Minibinder variants against an archaeal RNA 2',3'-cyclic phosphodiesterase

The target was RNA 2',3'-cyclic phosphodiesterase from Candidatus Bathyarchaeota archaeon.

Target sequence: MVRVFVSLDVENDDVSRRASEIQRRMVETKADLKLVDAKILHITLFFIGEIHESMVSRVCETLSRVEGQPVEIEIRGLGAFPTVSQPRVVFAKVGKGAAEVVERAKRVSEALFSIGFKASEEFSPHITLARVRSRLNIDKLVLFIKDNGDILIGETLTSRLRLKKSTLTPKGPVYETLWEKID

Starting binder, the first reference: QERVSASMVAEAADEGLAALYSGNKKEAEDYVDIMLKLMKEMAKQGNSAESISKARDALEEVIEEVAKKENQ

Backbone model:
Amino acid sequence: MVRVFVSLDVENDDVSRRASEIQRRMVETKADLKLVDAKILHITLFFIGEIHESMVSRVCETLSRVEGQPVEIEIRGLGAFPTVSQPRVVFAKVGKGAAEVVERAKRVSEALFSIGFKASEEFSPHITLARVRSRLNIDKLVLFIKDNGDILIGETLTSRLRLKKSTLTPKGPVYETLWEKID
Amino acid sequence: QERVSASMVAEAADEGLAALYSGNKKEAEDYVDIMLKLMKEMAKQGNSAESISKARDALEEVIEEVAKKENQ
């Protein structure tokens, strides 16, 4: 069994540096955070879950037929799930280019549905920056998120559709690219 | 207002499972709490039954693994 998902990766050094800066400022709130490594930021288009290793080639073949073009995306603003007032996941938003990312996620979902995977119809592009582990200093974190609701983090070209393997380790999930398609 | 998705719940599941495999049961339970709150928001936002079911599958996986660790 392998644990897999489909992503657009953020591979831009300037974006990684700016995201790290924001994460450092987030830590200064003294909230209880687990940060995502800014070098491996991504947008998850579709989470597949565990599949038999024999299914990997079938998934890759199916994904190879998903059409798309390179998309310049604007990474701007902070948000939180489930809500900004109750932050458990803090993320960067996608501004310009979001509609194209949404369309790509829809095509991925339709393609994978055709081979037996549950559909995912609701999608908002987001890039997870941190997870919140407790309510410690949550009020200061909420203010930080609100104060940075429109902060420009950067722009980057997305040109690679990837199937990623998630391996569970004591330090968290570790990702490996199993397959990619260049748009 | 951004939509909460099954993929977000599944990402939290990955973190919870990793915490559990490191022996940090408290951290894994914190991720179960995160997943529950995300799914509550999905319901408020009117997410489809399929999306809710997919998120529930991810949550049940973590709960089952937590239960296995309690028996060891």

All structures and binding outcomes here were computed, not measured.

D33Y placed far below the reference in predicted binding. Asp33, in the binder's second helix, had formed a salt bridge with target Arg88, which a neutral tyrosine cannot do. The variant could not be placed reliably on the target, so the lost charge pair is only a likely cause.

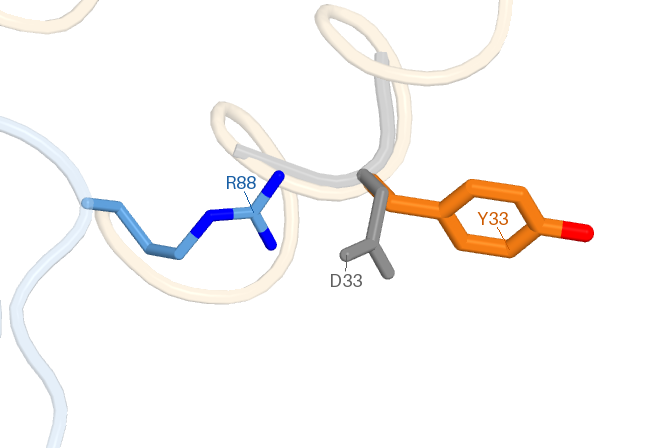
D33Y beside target Arg88, overlaid on the reference pose, with the old side chain gray, the new one orange and target residues blue. The close-ups each come from a single predicted structure, whose polar contacts are dashed; a bond that most other predictions lack is treated as absent in the text.

When introduced into the binder, Y21F had little effect on predicted binding and was not kept. Tyr21, in the first helix, had rested against target Leu168. Phenylalanine lay against Thr169 and Pro170 instead, and binder Ala18 also lost touch with Leu168. The hydroxyl seemed dispensable.

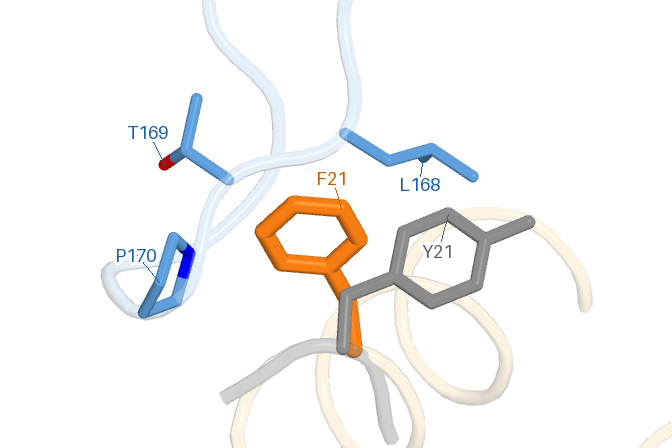
Y21F with target Leu168, Thr169 and Pro170.

S5R was judged roughly neutral for predicted binding, and the reference stayed. Ser5, in the binder's N-terminal loop, had only grazed target Glu122. Arginine found no lasting partner, although the binder adopted a different pose.

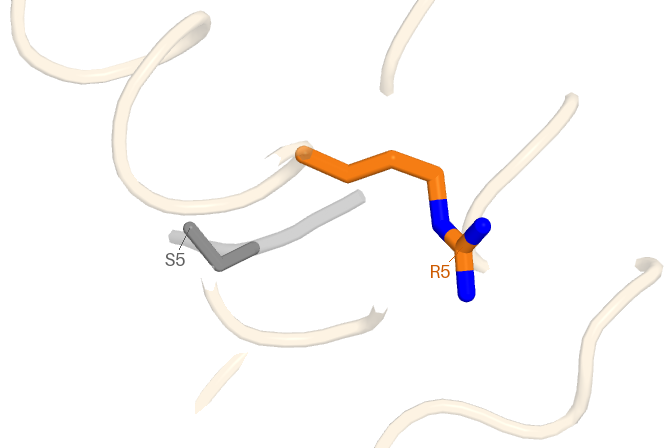
S5R, with the old binder overlaid on the new pose and no target residue close enough to draw.

With S7N, predicted binding rose, and this variant became the reference. Ser7, in the first helix, had hydrogen-bonded to the backbone of target Phe47. Asparagine preserved that bond and also packed against Phe46 and Phe47, suggesting that the longer polar side chain filled the site better. Binder Ala6 gained a backbone hydrogen bond to target Ser120, and binder Glu50 reached target Phe113.

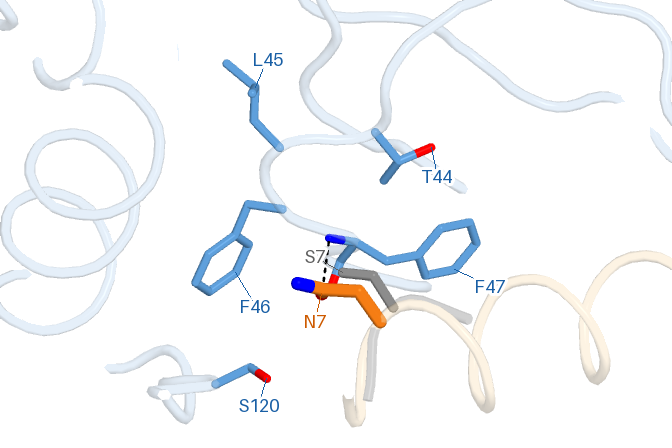
S7N with target Thr44, Leu45, Phe46, Phe47 and Ser120.

Introducing M8R sharply lowered predicted binding. Met8, in the first helix, had nestled against target Phe81 and His126. In the variant the pose changed, and arginine lay against Pro170 instead. A charged group probably suited the aromatic site poorly.

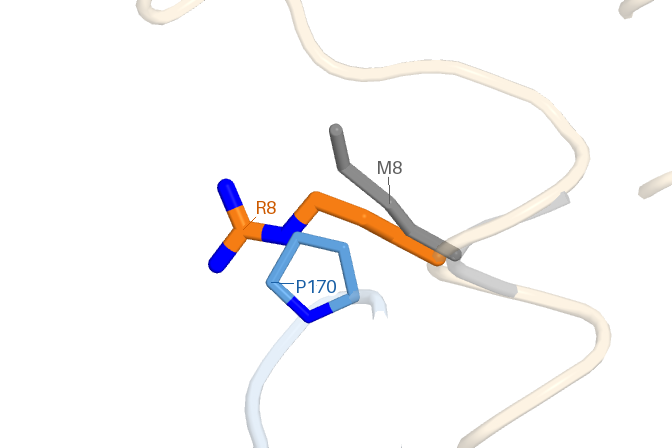
M8R near target Pro170, with the old binder overlaid on the new pose.

Taken alone, A10G was predicted to bind more tightly than the reference, and replaced it. Ala10, in the first helix, had leaned on target Phe47, which glycine only brushed. Binder Asp14 lost contact with target Pro173, but Asn7 added a hydrogen bond to the backbone of target Leu45. Glycine usually costs helix stability, yet removing the methyl group may have let this helix settle against the target strand.

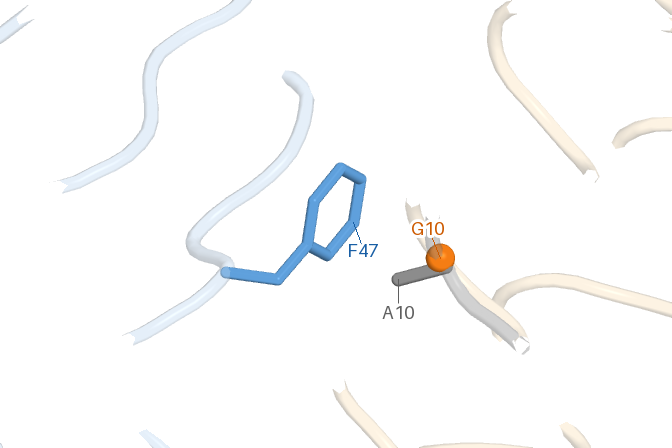
A10G beside target Phe47.

V4A+D57N ranked far below the reference in predicted binding. Val4, in the N-terminal loop, had packed against target Phe81, and Asp57, in the third helix, had paired with target Lys118. The mutations shrank a hydrophobic side chain and removed a charge. No dependable pose emerged, and their effects could not be separated.

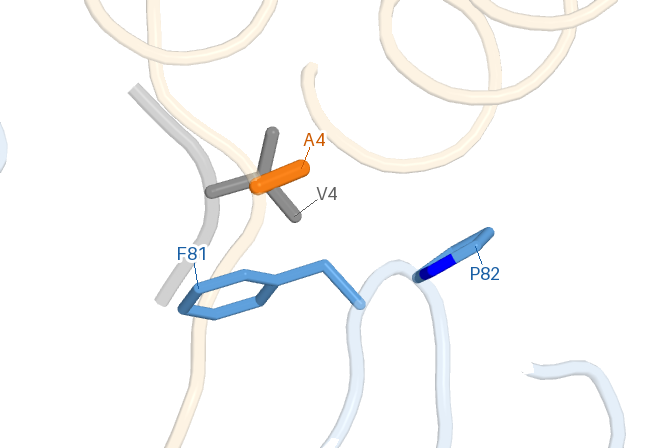
V4A with target Phe81 and Pro82, overlaid on the reference pose.

Once introduced, E41I severely impaired predicted binding. Glu41, in the second helix, had rested on target Pro82, whereas isoleucine held no stable contact. The pose shifted, binder Glu2 left target Phe81, and binder Arg3 lost its salt bridge to target Glu122. The contacts did not explain why the binder moved.

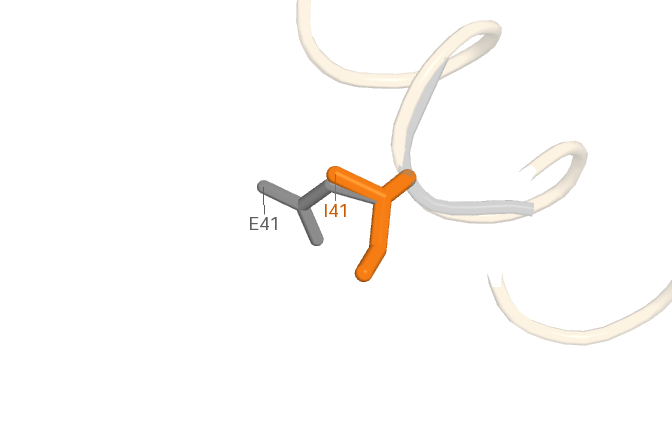
E41I, with the old binder overlaid on the new pose and no target residue within drawing range.

The predicted verdict on E2P+A18S was stabilizing, and both mutations were carried into the reference. In the N-terminal loop, proline kept Glu2's packing against target Phe81 and Phe91 while giving up Lys93 and Ser124. In the first helix, serine kept Ala18's contacts with target Leu168 and Gly172, touched Pro173 and hydrogen-bonded to the Thr169 backbone. Binder Glu11 also gained a salt bridge to target Arg131. Either a stiffer loop or the added hydrogen bond could have helped.

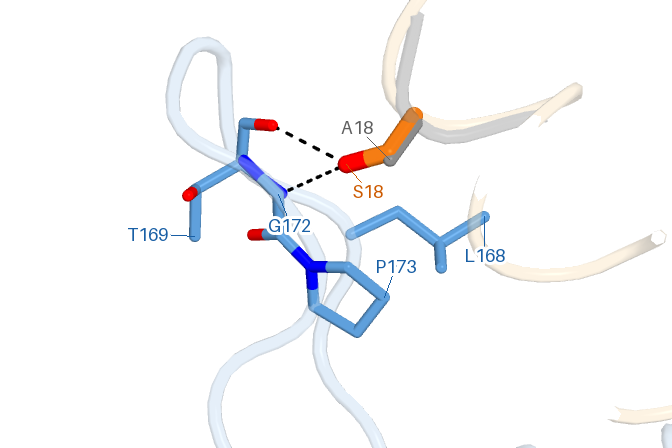
A18S with target Leu168, Thr169, Gly172 and Pro173.

Given V4I+E61L, predicted binding dropped. Isoleucine packed against target Phe81 as Val4 had. Glu61, in the third helix, had formed a salt bridge with target Arg3 despite lying near the like-charged target Glu50, and leucine hardly reached either. Salt bridges from binder Glu11 to target Arg131 and binder Glu27 to target Arg133 also disappeared. Lost charge pairing was a plausible cause, but neither mutation was tested alone.

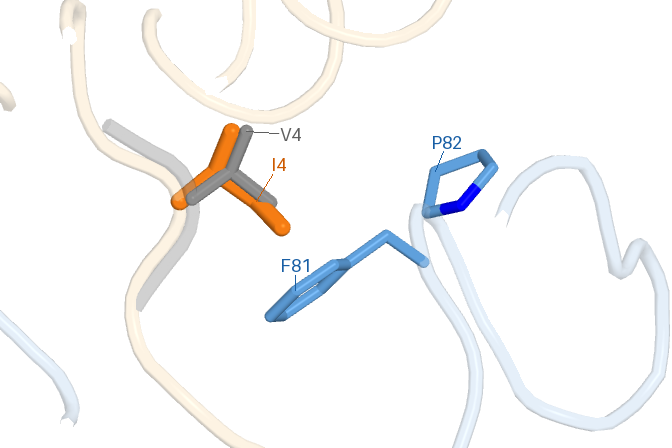
V4I with target Phe81 and Pro82.

Introducing S51Q lowered predicted binding. Ser51, in the binder's third helix, had hydrogen-bonded to target Glu122. Glutamine bonded to the backbone of Ala119 and Glu121 instead. Binder Asn47 and Ser48 also let go of Glu122, and binder Glu50 left target Phe113. The rearrangement brought new hydrogen bonds, but these apparently did not make up for the hold on Glu122.

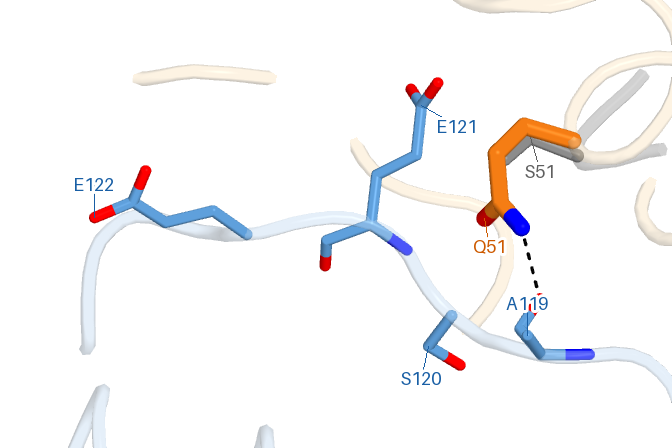
S51Q with target Ala119, Ser120, Glu121 and Glu122.

On its own, K54W was expected to bind far less tightly than the reference. Lys54, in the third helix, had hydrogen-bonded to the backbone of target Phe47 and Lys118. No credible pose was found with tryptophan, whose bulky ring probably could not replace a slender chain reaching both sites.

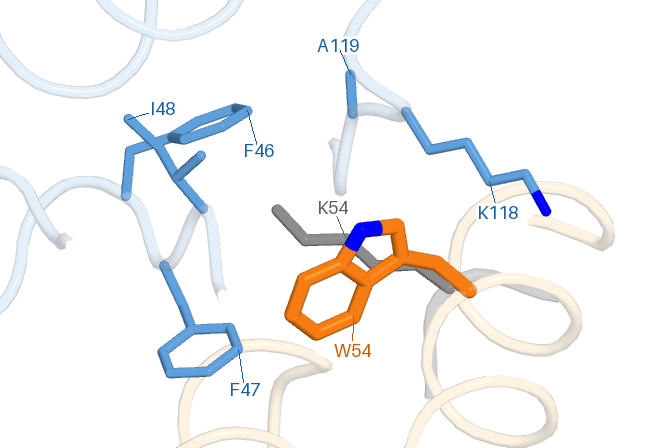
K54W overlaid on the reference pose, with target Phe46, Phe47, Ile48, Lys118 and Ala119.

D14E placed about level with the reference in predicted binding and was not adopted. Asp14, in the first helix, had paired with target Arg3, hydrogen-bonded to Ser166 and packed against Phe47 and Leu168. Glutamate retained all of this, suggesting that the site accepted either length of acid.

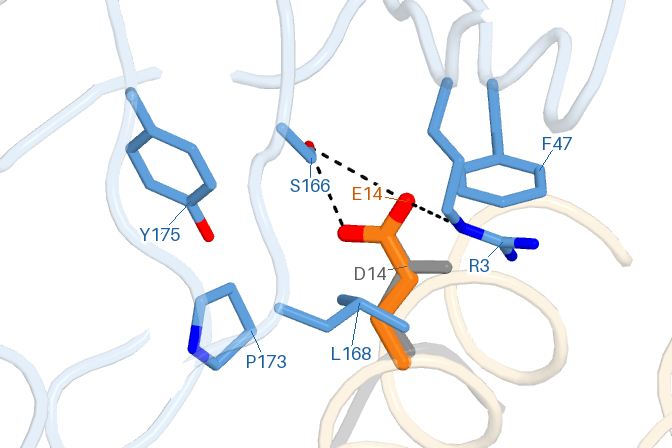
D14E with target Arg3, Phe47, Ser166, Leu168, Pro173 and Tyr175.

When introduced, P2T impaired predicted binding. Threonine touched target Phe81 and Phe91 as proline had, and added Ser124. However, binder Arg3 lost target Glu122, and binder Glu11 lost its salt bridge to target Arg131 while gaining a hydrogen bond to His126. Proline's rigidity may have helped position the neighboring residues.

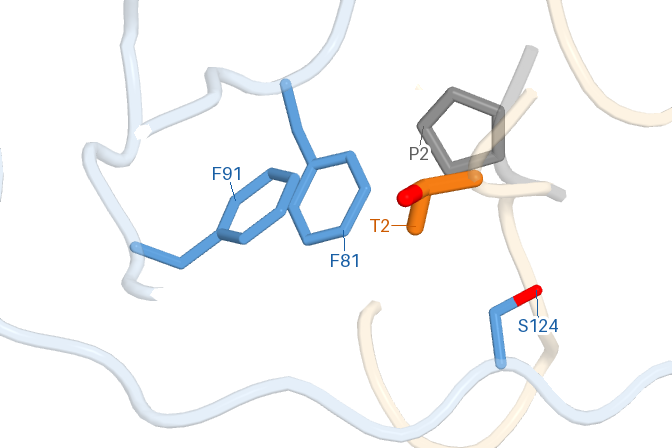
P2T with target Phe81, Phe91 and Ser124.

L17G+E27I was judged strongly destabilizing for predicted binding. Leu17, in the first helix, had covered target Leu168, which glycine scarcely touched. Glu27, in the second helix, had paired with target Arg133, while isoleucine found no steady partner. Binder Arg3 also lost its backbone bond to target Ser124, and binder Glu11 its bridge to target Arg131. Either mutation could have been responsible.

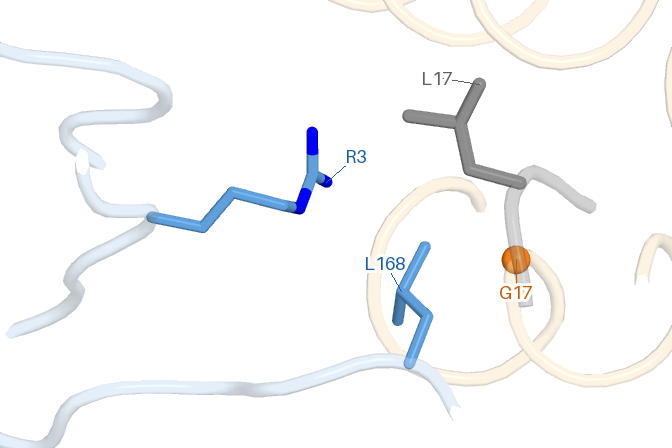
L17G with target Arg3 and Leu168.

The best design carried E2P+S7N+A10G+A18S. It had a confidently modelled interface and far better predicted binding than the starting binder.

Final binder: QPRVSANMVGEAADEGLSALYSGNKKEAEDYVDIMLKLMKEMAKQGNSAESISKARDALEEVIEEVAKKENQ

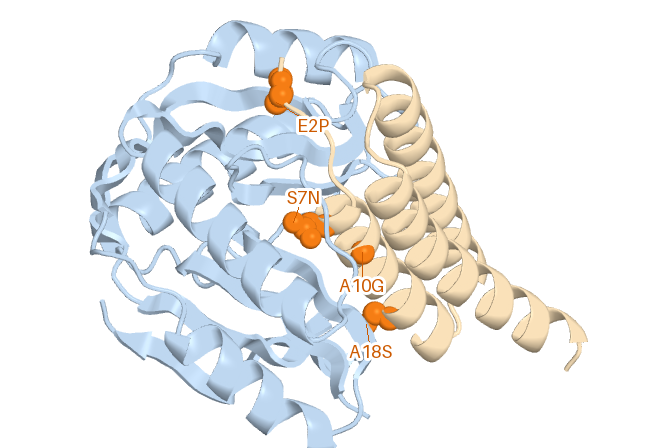
The final complex, with the target pale blue, the binder pale orange and the mutated side chains as orange spheres.

The predictions favored nonpolar binder side chains around target Phe81: proline at position 2, methionine at 8 and, less certainly, valine at 4. Along target Leu45 to Phe47, they favored asparagine at 7, glycine at 10 and lysine at 54. Near target Leu168 and Thr169, the best design had leucine at 17 and serine at 18, neither tested alone, while either tyrosine or phenylalanine served at 21.

Binder acids faced the target's basic residues: 11 and 15 at Arg131, 14 and 61 at Arg3, 27 at Arg133, 33 at Arg88 and 57 at Lys118. Every variant that removed one of these acids fared worse, though most carried a second mutation. The predictions also favored keeping Glu41 against target Pro82 and the small Ser51 against target Glu122. They argued against arginine at 8, bulky aromatics at 33 or 54, and new hydrogen bonds that displaced the hold on Glu122.